# Editing a nanobody against a Microscilla SiaC family protein

The target was a SiaC family regulatory phosphoprotein domain-containing protein from Microscilla.

Target sequence: MHLFIPQGDFSPAIYWDYTIIRLDIRGESTMENPQDFYAHLIDLLQPSLAANPCKKLELNLDLSYLNTGSQKSLYELFEFFIDQGLDAYINWWVDDAEDDYELQAIGDYTCDFPAFRVRVLQRA

Starting nanobody, numbered sequentially along the chain: QVQLVESGGGLVQAGGSLRLSCGASGTTFGGNPMGWYRQASGKQRELVASISLSGKLNYADSVKGRFTISRDNAKNTVYLQMNSLKPEDTAVYYCKALLEVGDRLRTYWGQGTQVTVSS

A model of the two together, with the target as the first chain:
Amino acid sequence: MHLFIPQGDFSPAIYWDYTIIRLDIRGESTMENPQDFYAHLIDLLQPSLAANPCKKLELNLDLSYLNTGSQKSLYELFEFFIDQGLDAYINWWVDDAEDDYELQAIGDYTCDFPAFRVRVLQRA
Amino acid sequence: QVQLVESGGGLVQAGGSLRLSCGASGTTFGGNPMGWYRQASGKQRELVASISLSGKLNYADSVKGRFTISRDNAKNTVYLQMNSLKPEDTAVYYCKALLEVGDRLRTYWGQGTQVTVSS
């Protein structure tokens, strides 16, 4: 049981499996108005999360580029996960897991969310 | 160059009040998330109060009802009003913000301001 939103010209692909509480966001996010896209995503997630007693979330982020609006929307998505009481386990895919710039960027997104468990993974 | 600058710390008697301010230079706070943290000697830095990106206010349990965080975007300043201060509130207080610089959000910390509450 899952929802799939295919990649658009400026929007990432979304895979949501509400039986195992797994969310994948893959590709680039360069939309001019990303808040509309990510607010719609939250609306799609919320009924399944409200109905499911499991509070563990597997999040797979394989995002090659995020414009600043998308970065803010990702932060709002993390706030939503906290508000839902989720234990988030994040697999964060990067091109170079030893690149200080990429590691610092991940830290900037996640430092307000110390309860999240983040694992940085290198793309093949 | 982006900097966060705290002010308003000092020595105060137990039961007293202080108002901390955090200003930004080189950028604006806008609606970006920010908060106040504190670190007592020999302890880990802890969240005191924050304003989320959506504008939601959060407080540590130890300060609820005594501390109030607020933001004035016209003055590019965030405040922490601290009432009914206790000796255990003694710490260095840090302002922290997630700010837009170029095409990326980045975390910035202030240098800290000392708050000392005497019995």

Nothing here was measured in a lab: all structures and binding effects are computational predictions.

## 1. N32E, L105K and T107E

The first variant combined N32E in CDR1 with L105K and T107E in CDR3, and was predicted to bind far more weakly than the starting design. Originally, binder N32 hydrogen-bonded to target K72, binder L105 lay against target Q71 and K72, and binder T107 hydrogen-bonded to target D108.

The variant could not be placed reliably on the target, so its contacts are unknown. Lysine near target K72 and glutamate near target D108 may have brought like charges together, but no single edit could be blamed. The starting design remained the current lead.

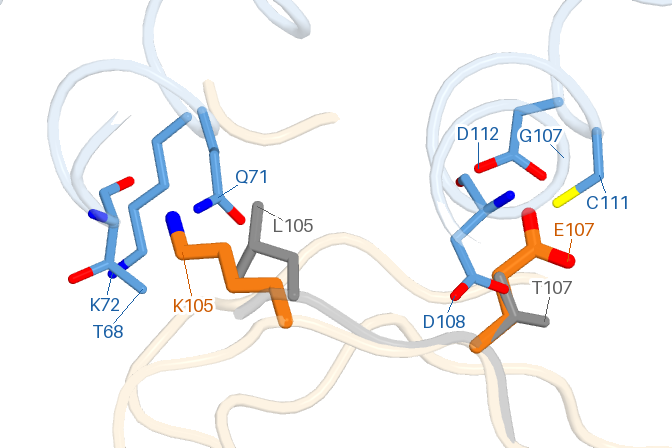
L105K and T107E are overlaid on the starting pose near target Q71, K72 and D108, with old side chains in gray, new ones in orange and target residues in blue. Here and below, any dashes link polar atoms that lie close in one sampled model; some don't hold up in repeat predictions, and the text doesn't count them.

## 2. S52L

With S52L in CDR2, the nanobody was predicted to bind more tightly. The small serine had only grazed target E79, whereas leucine reached target Y75, E79 and D112. Even acidic residues have carbon atoms to pack against, and leucine probably helped by filling the space between them and the tyrosine ring.

Contacts also shifted farther away: binder E100 gained a hydrogen bond to target T68, while binder N32 lost its bond to target K72. This variant became the current lead.

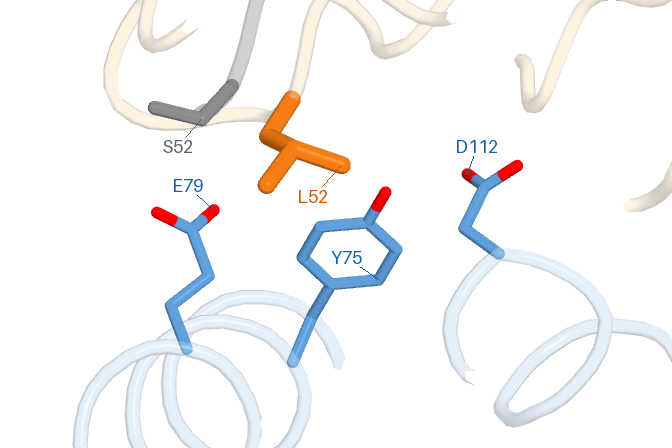
S52L is shown beside target Y75, E79 and D112.

## 3. L53F, K56R and R106F

Next came L53F and K56R in CDR2 with R106F in CDR3, a combination predicted to bind more tightly than the current lead. Binder F53 kept the leucine's packing against target K72 and Y75, though not its contacts with E76 and E79. Where binder K56 had formed a salt bridge with target D83, arginine's broad charged tip spanned both D83 and E79. Binder R106 had scarcely reached target D108, but its replacement settled against target Y101.

Better charge pairing and added aromatic packing could each have contributed, though this variant could not separate them. All three edits were carried forward.

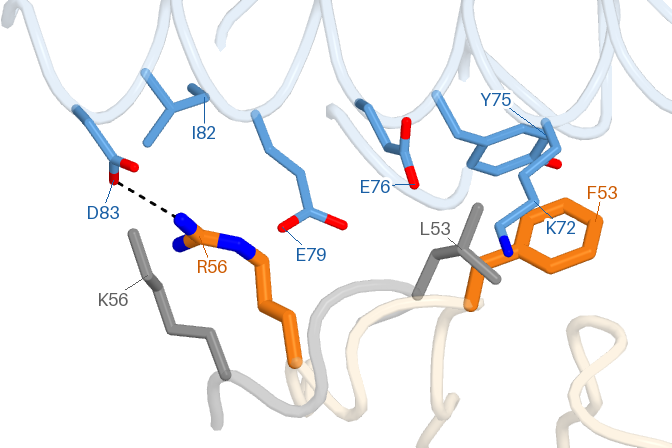
L53F and K56R appear with target K72, Y75, E79 and D83.

## 4. L98K

The CDR3 edit L98K gave a variant predicted to bind more weakly. Leucine had rested against target Y75 and D108. Lysine made a salt bridge with D108 but left the tyrosine, and the backbone of binder L105 lost its hydrogen bond to target Q71.

A charge must shed some water to enter an interface, and the new salt bridge may not have repaid that cost along with the lost packing. The current lead kept L98.

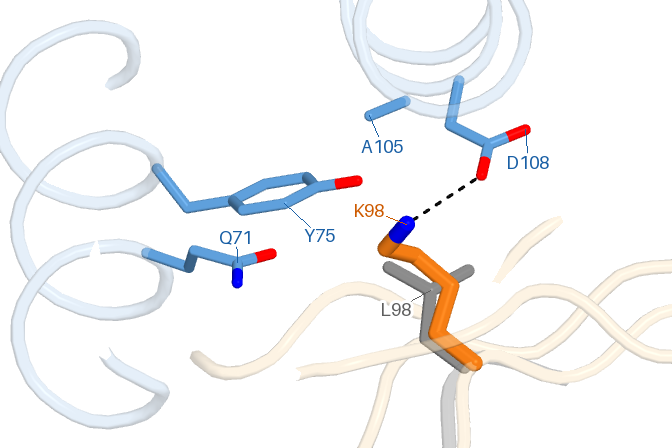
L98K is shown among target Q71, Y75, A105 and D108.

## 5. F106L

After F106L in CDR3, the nanobody was predicted to bind much more weakly. Phenylalanine had leaned on target Y101, while leucine found no lasting contact. Hydrogen bonds from binder E100 to target T68 and from the binder L105 backbone to target Y101 disappeared too.

Both side chains are hydrophobic, so the ring's reach and flat shape probably mattered, perhaps also by supporting the surrounding loop. F106 stayed.

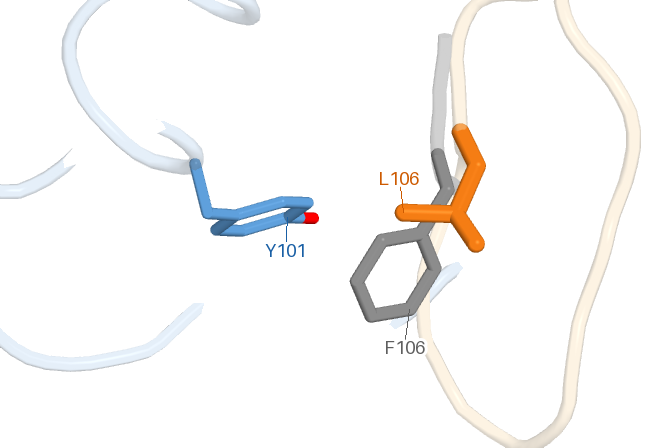
F106L is drawn next to target Y101.

## 6. D103R

Reversing a CDR3 charge with D103R produced a variant predicted to bind far more weakly. Aspartate had sat against target N67, with backbone hydrogen bonding to target T68. Arginine retained only part of that bonding and lost the N67 contact.

Elsewhere, binder Y37 gained hydrogen bonds to target C111 and D112, but binder S50 lost its bond to D112 and binder K96 its salt bridge with target D108. The longer, positive side chain may have changed how the whole nanobody sat. The edit was dropped.

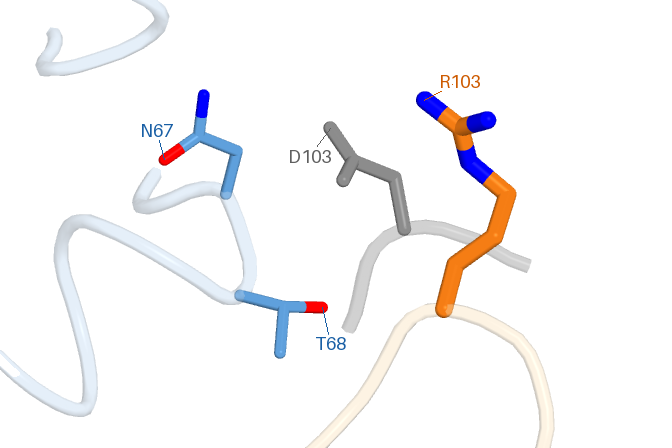
D103R is shown with target N67 and T68.

## 7. R104T

One position along CDR3, the R104T variant was also predicted to bind much more weakly than the current lead. Arginine had stretched along target Y65 and Y101. Threonine kept a backbone hydrogen bond to target T68 and added a bond to target Q71, but packed against neither tyrosine.

A short polar side chain apparently could not replace that packing, although contacts around CDR2 shifted as well. The current lead retained R104.

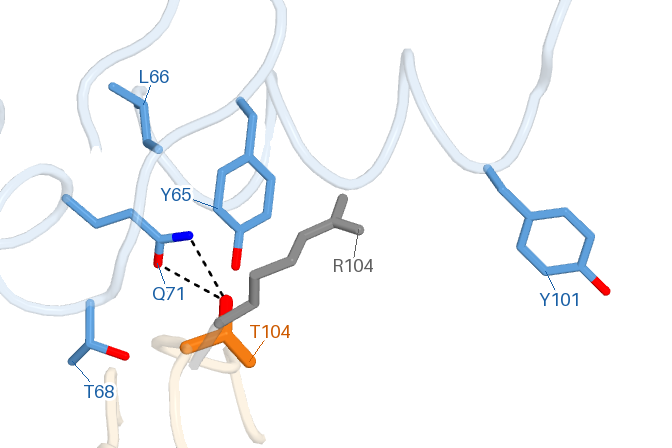
R104T appears among target Y65, T68, Q71 and Y101.

## 8. R56Y

The variant carrying R56Y in CDR2 was predicted to bind far more weakly. Tyrosine lay against target E79 and I82, but a neutral ring could not reproduce arginine's salt bridges with target E79 and D83. Binder S50 and E100 also lost hydrogen bonds.

This acidic stretch of target helix seemed to suit a positive charge better than extra hydrophobic surface. R56 was kept.

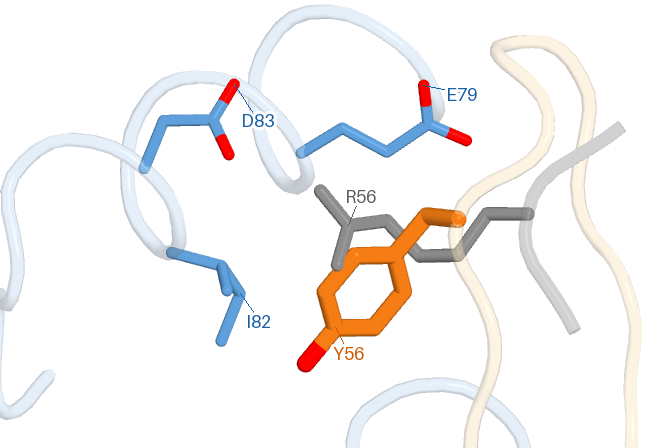
R56Y is shown beside target E79, I82 and D83.

## 9. L52S, F53I and T107S

Combining L52S and F53I in CDR2 with T107S in CDR3 left the nanobody predicted to bind much more weakly. Binder S52 hydrogen-bonded to target E79, giving up leucine's packing against E79, D112 and F113. Binder I53 still touched target K72 but exchanged Y75 for E76. Binder S107 kept a hydrogen bond to target D108 and replaced packing against target Q104 with another.

Undoing the favorable S52L edit probably contributed, though the other edits may have shared the blame. None was adopted.

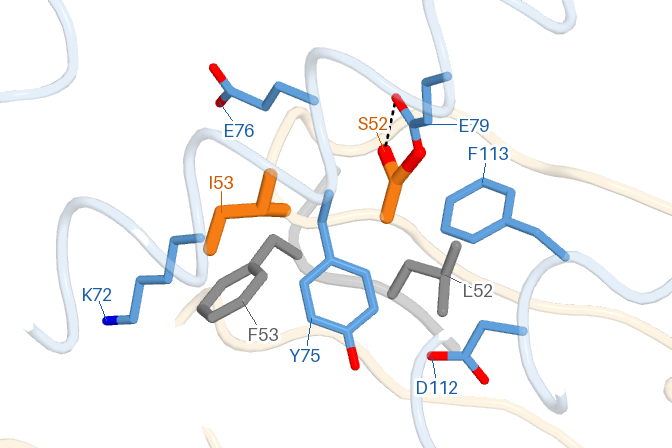
L52S and F53I are drawn with target K72, Y75, E76, E79, D112 and F113.

## 10. P33S

With P33S in CDR1, the design was predicted to bind more tightly. Proline had rested against target Y75, whereas serine only brushed target D112, so the local contacts did not explain the gain.

Removing a rigid proline may have let the loops settle differently. Binder Y37 gained a hydrogen bond to target D112, binder S54 met target E76, and binder E100 formed a salt bridge with target K72. Meanwhile, binder D103 lost its backbone bonding to target T68, and binder R104 left target Y65. This variant became the current lead.

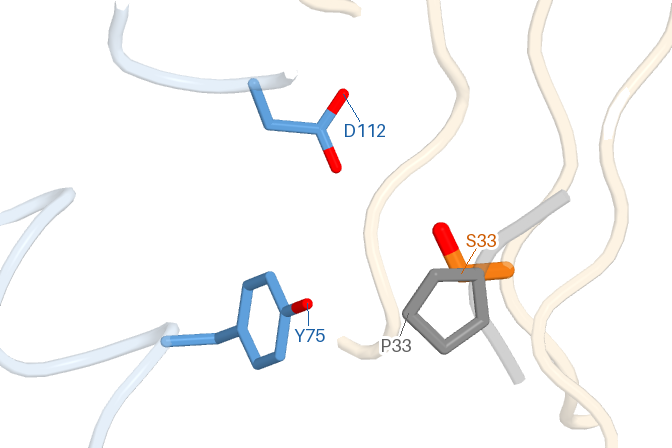
P33S is shown with target Y75 and D112.

## 11. K96F

At the base of CDR3, K96F yielded a variant predicted to bind far more weakly. Lysine had formed a salt bridge with target D108, and phenylalanine offered no persistent contact in return. The hydrogen bond from binder Y37 to target D112 also went.

The likely cost was removing a positive partner from an acidic patch, which new hydrogen bonds farther along CDR3 did not offset. K96 remained.

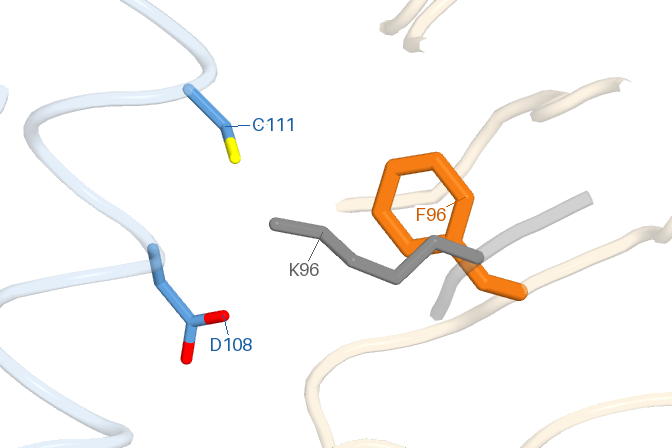
K96F appears near target D108 and C111.

## 12. R104F

The CDR3 variant R104F was predicted to bind about as tightly as the current lead. Phenylalanine packed against target Y101, just as arginine had.

Together with the threonine result, obtained before P33S, this suggested that reaching the tyrosine mattered more than carrying a charge. With no clear gain, the edit was not taken up.

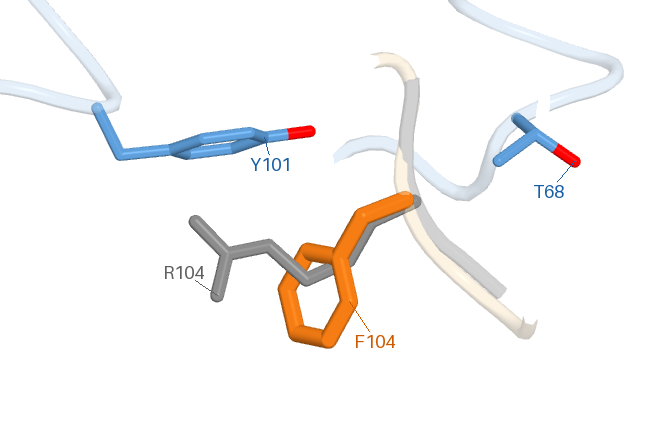
R104F is shown beside target T68 and Y101.

## 13. S50T

Adding a methyl group through S50T in CDR2 gave a nanobody predicted to bind much more weakly. Serine had hydrogen-bonded to target D112, but threonine hardly touched it, despite also carrying a hydroxyl.

Its branched side chain may have been unable to aim that hydroxyl in the available space. New hydrogen bonds from binder L105 and T107 did not compensate, and S50 stayed.

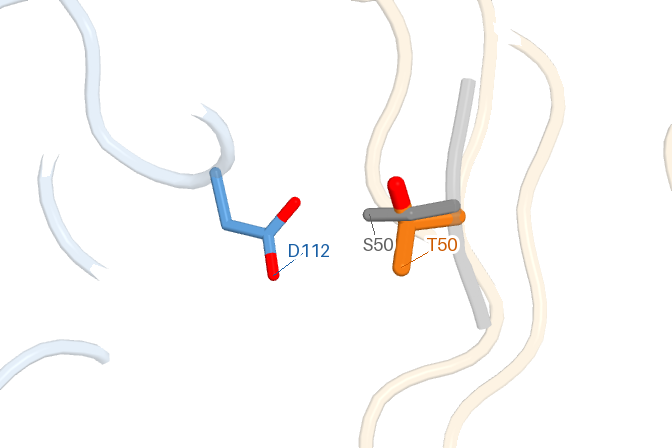
S50T is drawn next to target D112.

## 14. L105F

Following L105F in CDR3, the design was predicted to bind more weakly. Phenylalanine preserved leucine's packing against target T68 and Q71 and extended it to K72. However, binder E100 lost its salt bridge with that same lysine, and binder Y37 lost its hydrogen bond to target D112.

The larger ring may have gained contact at the expense of more useful polar pairings. The current lead kept L105.

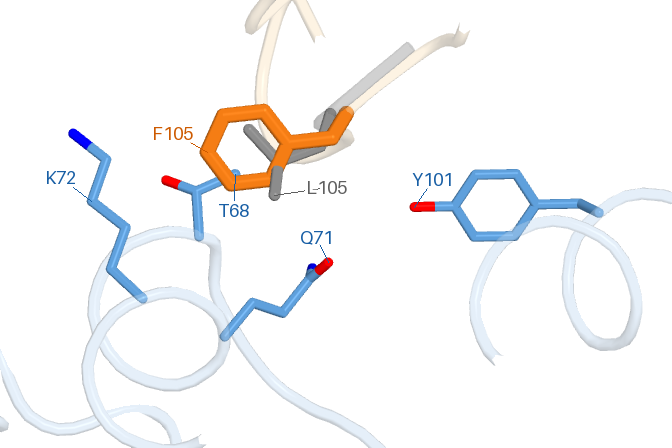
L105F is shown among target T68, Q71, K72 and Y101.

## 15. R104L

Predicted binding was essentially unchanged by R104L in CDR3. Like arginine and phenylalanine, leucine lay against target Y101.

This supported the idea that the position needed enough nonpolar surface to meet the tyrosine, with neither a charge nor a ring required. R104 stayed in the current lead.

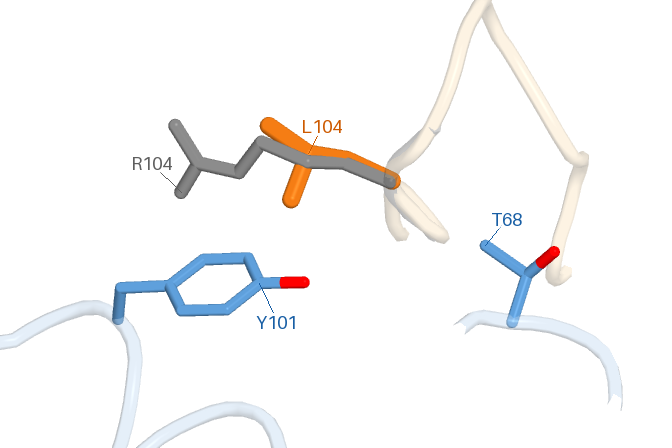
R104L appears with target T68 and Y101.

## 16. S50H, R104F and L105M

A variant joining S50H in CDR2 to R104F and L105M in CDR3 was predicted to bind far more weakly. Histidine pressed against target D112 without serine's hydrogen bond, and binder L52 and N58 lost their contacts with that aspartate. Binder F104 left target Y101 and only skimmed T68, while binder M105 touched target T68, Q71 and K72.

Since R104F alone was neutral and S50T was costly, histidine was a plausible culprit, though it was never tested separately. The current lead was unchanged.

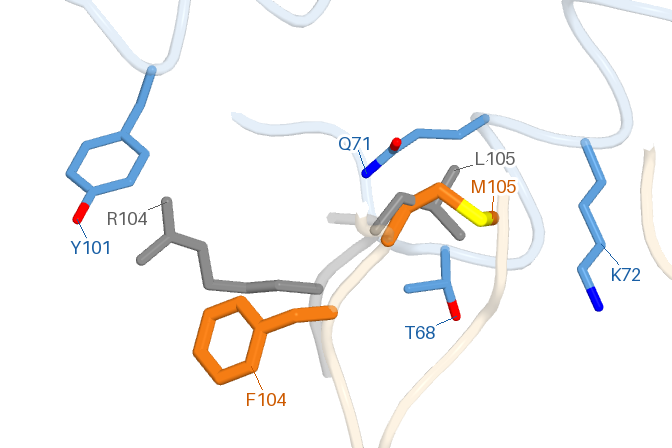
R104F and L105M are shown with target T68, Q71, K72 and Y101.

## 17. S50D, F53L and R56S

With S50D, F53L and R56S together in CDR2, the nanobody was predicted to bind much more weakly. No dependable bound arrangement emerged, leaving only the old contacts as a guide.

The edits put a negative charge where binder S50 had bonded to target D112, removed the ring beside target K72 and Y75, and took away the positive partner of target D83. Any of these could have hurt, and the variant was set aside.

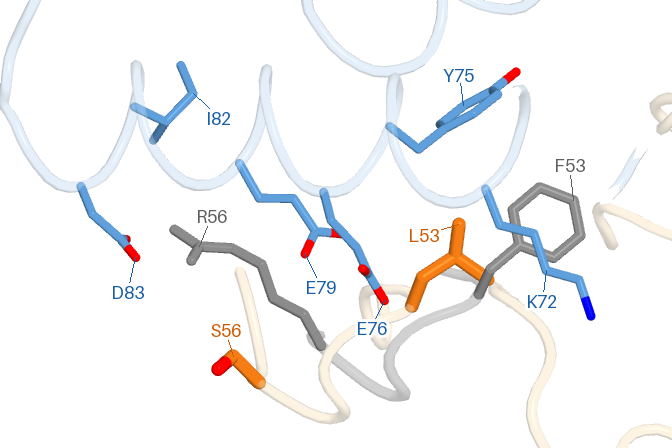
F53L and R56S are drawn near target K72, Y75, E79 and D83.

## The final design

The best design was variant 10, carrying P33S, S52L, L53F, K56R and R106F. It was predicted to bind far more tightly than the starting nanobody, and its interface was modelled with confidence.

Final sequence: QVQLVESGGGLVQAGGSLRLSCGASGTTFGGNSMGWYRQASGKQRELVASILFSGRLNYADSVKGRFTISRDNAKNTVYLQMNSLKPEDTAVYYCKALLEVGDRLFTYWGQGTQVTVSS

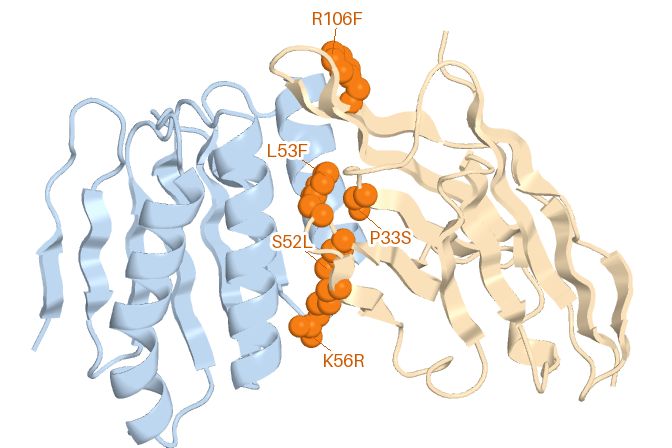
The final complex is shown with the target in pale blue, the binder in pale orange and the side chains that differ from the start as orange spheres.

## What this target wants from a binder

The predictions favored positive side chains opposite the acidic residues on the target's helices: binder R56 beside target E79 and D83, and binder K96 beside target D108. Around target D112, they favored hydrogen bonds from binder Y37, S50 and N58, with a small, unbranched serine at position 50. Binder T107 added a hydrogen bond to target D108, and acidic E100 paired with target K72.

For packing, the preferred binder residues were L52 against target E79, D112 and F113, L98 against target Y75 and D108, and L105 against target T68 and Q71. Binder F53 covered target K72 and Y75, although its own contribution was never isolated. Binder position 104 accepted arginine, phenylalanine or leucine against target Y101. Phenylalanine was favored over leucine at binder position 106, and serine over proline at 33, possibly through loop shape, since neither was among the final design's main contacts.

The predictions argued against replacing the binder's charges at 56 and 96 with aromatic rings, placing a positive charge at 98 or 103, enlarging 50, shortening 104 to threonine, or putting phenylalanine at 105. They favored keeping the existing packing and charge pairs over buying a new contact at their expense.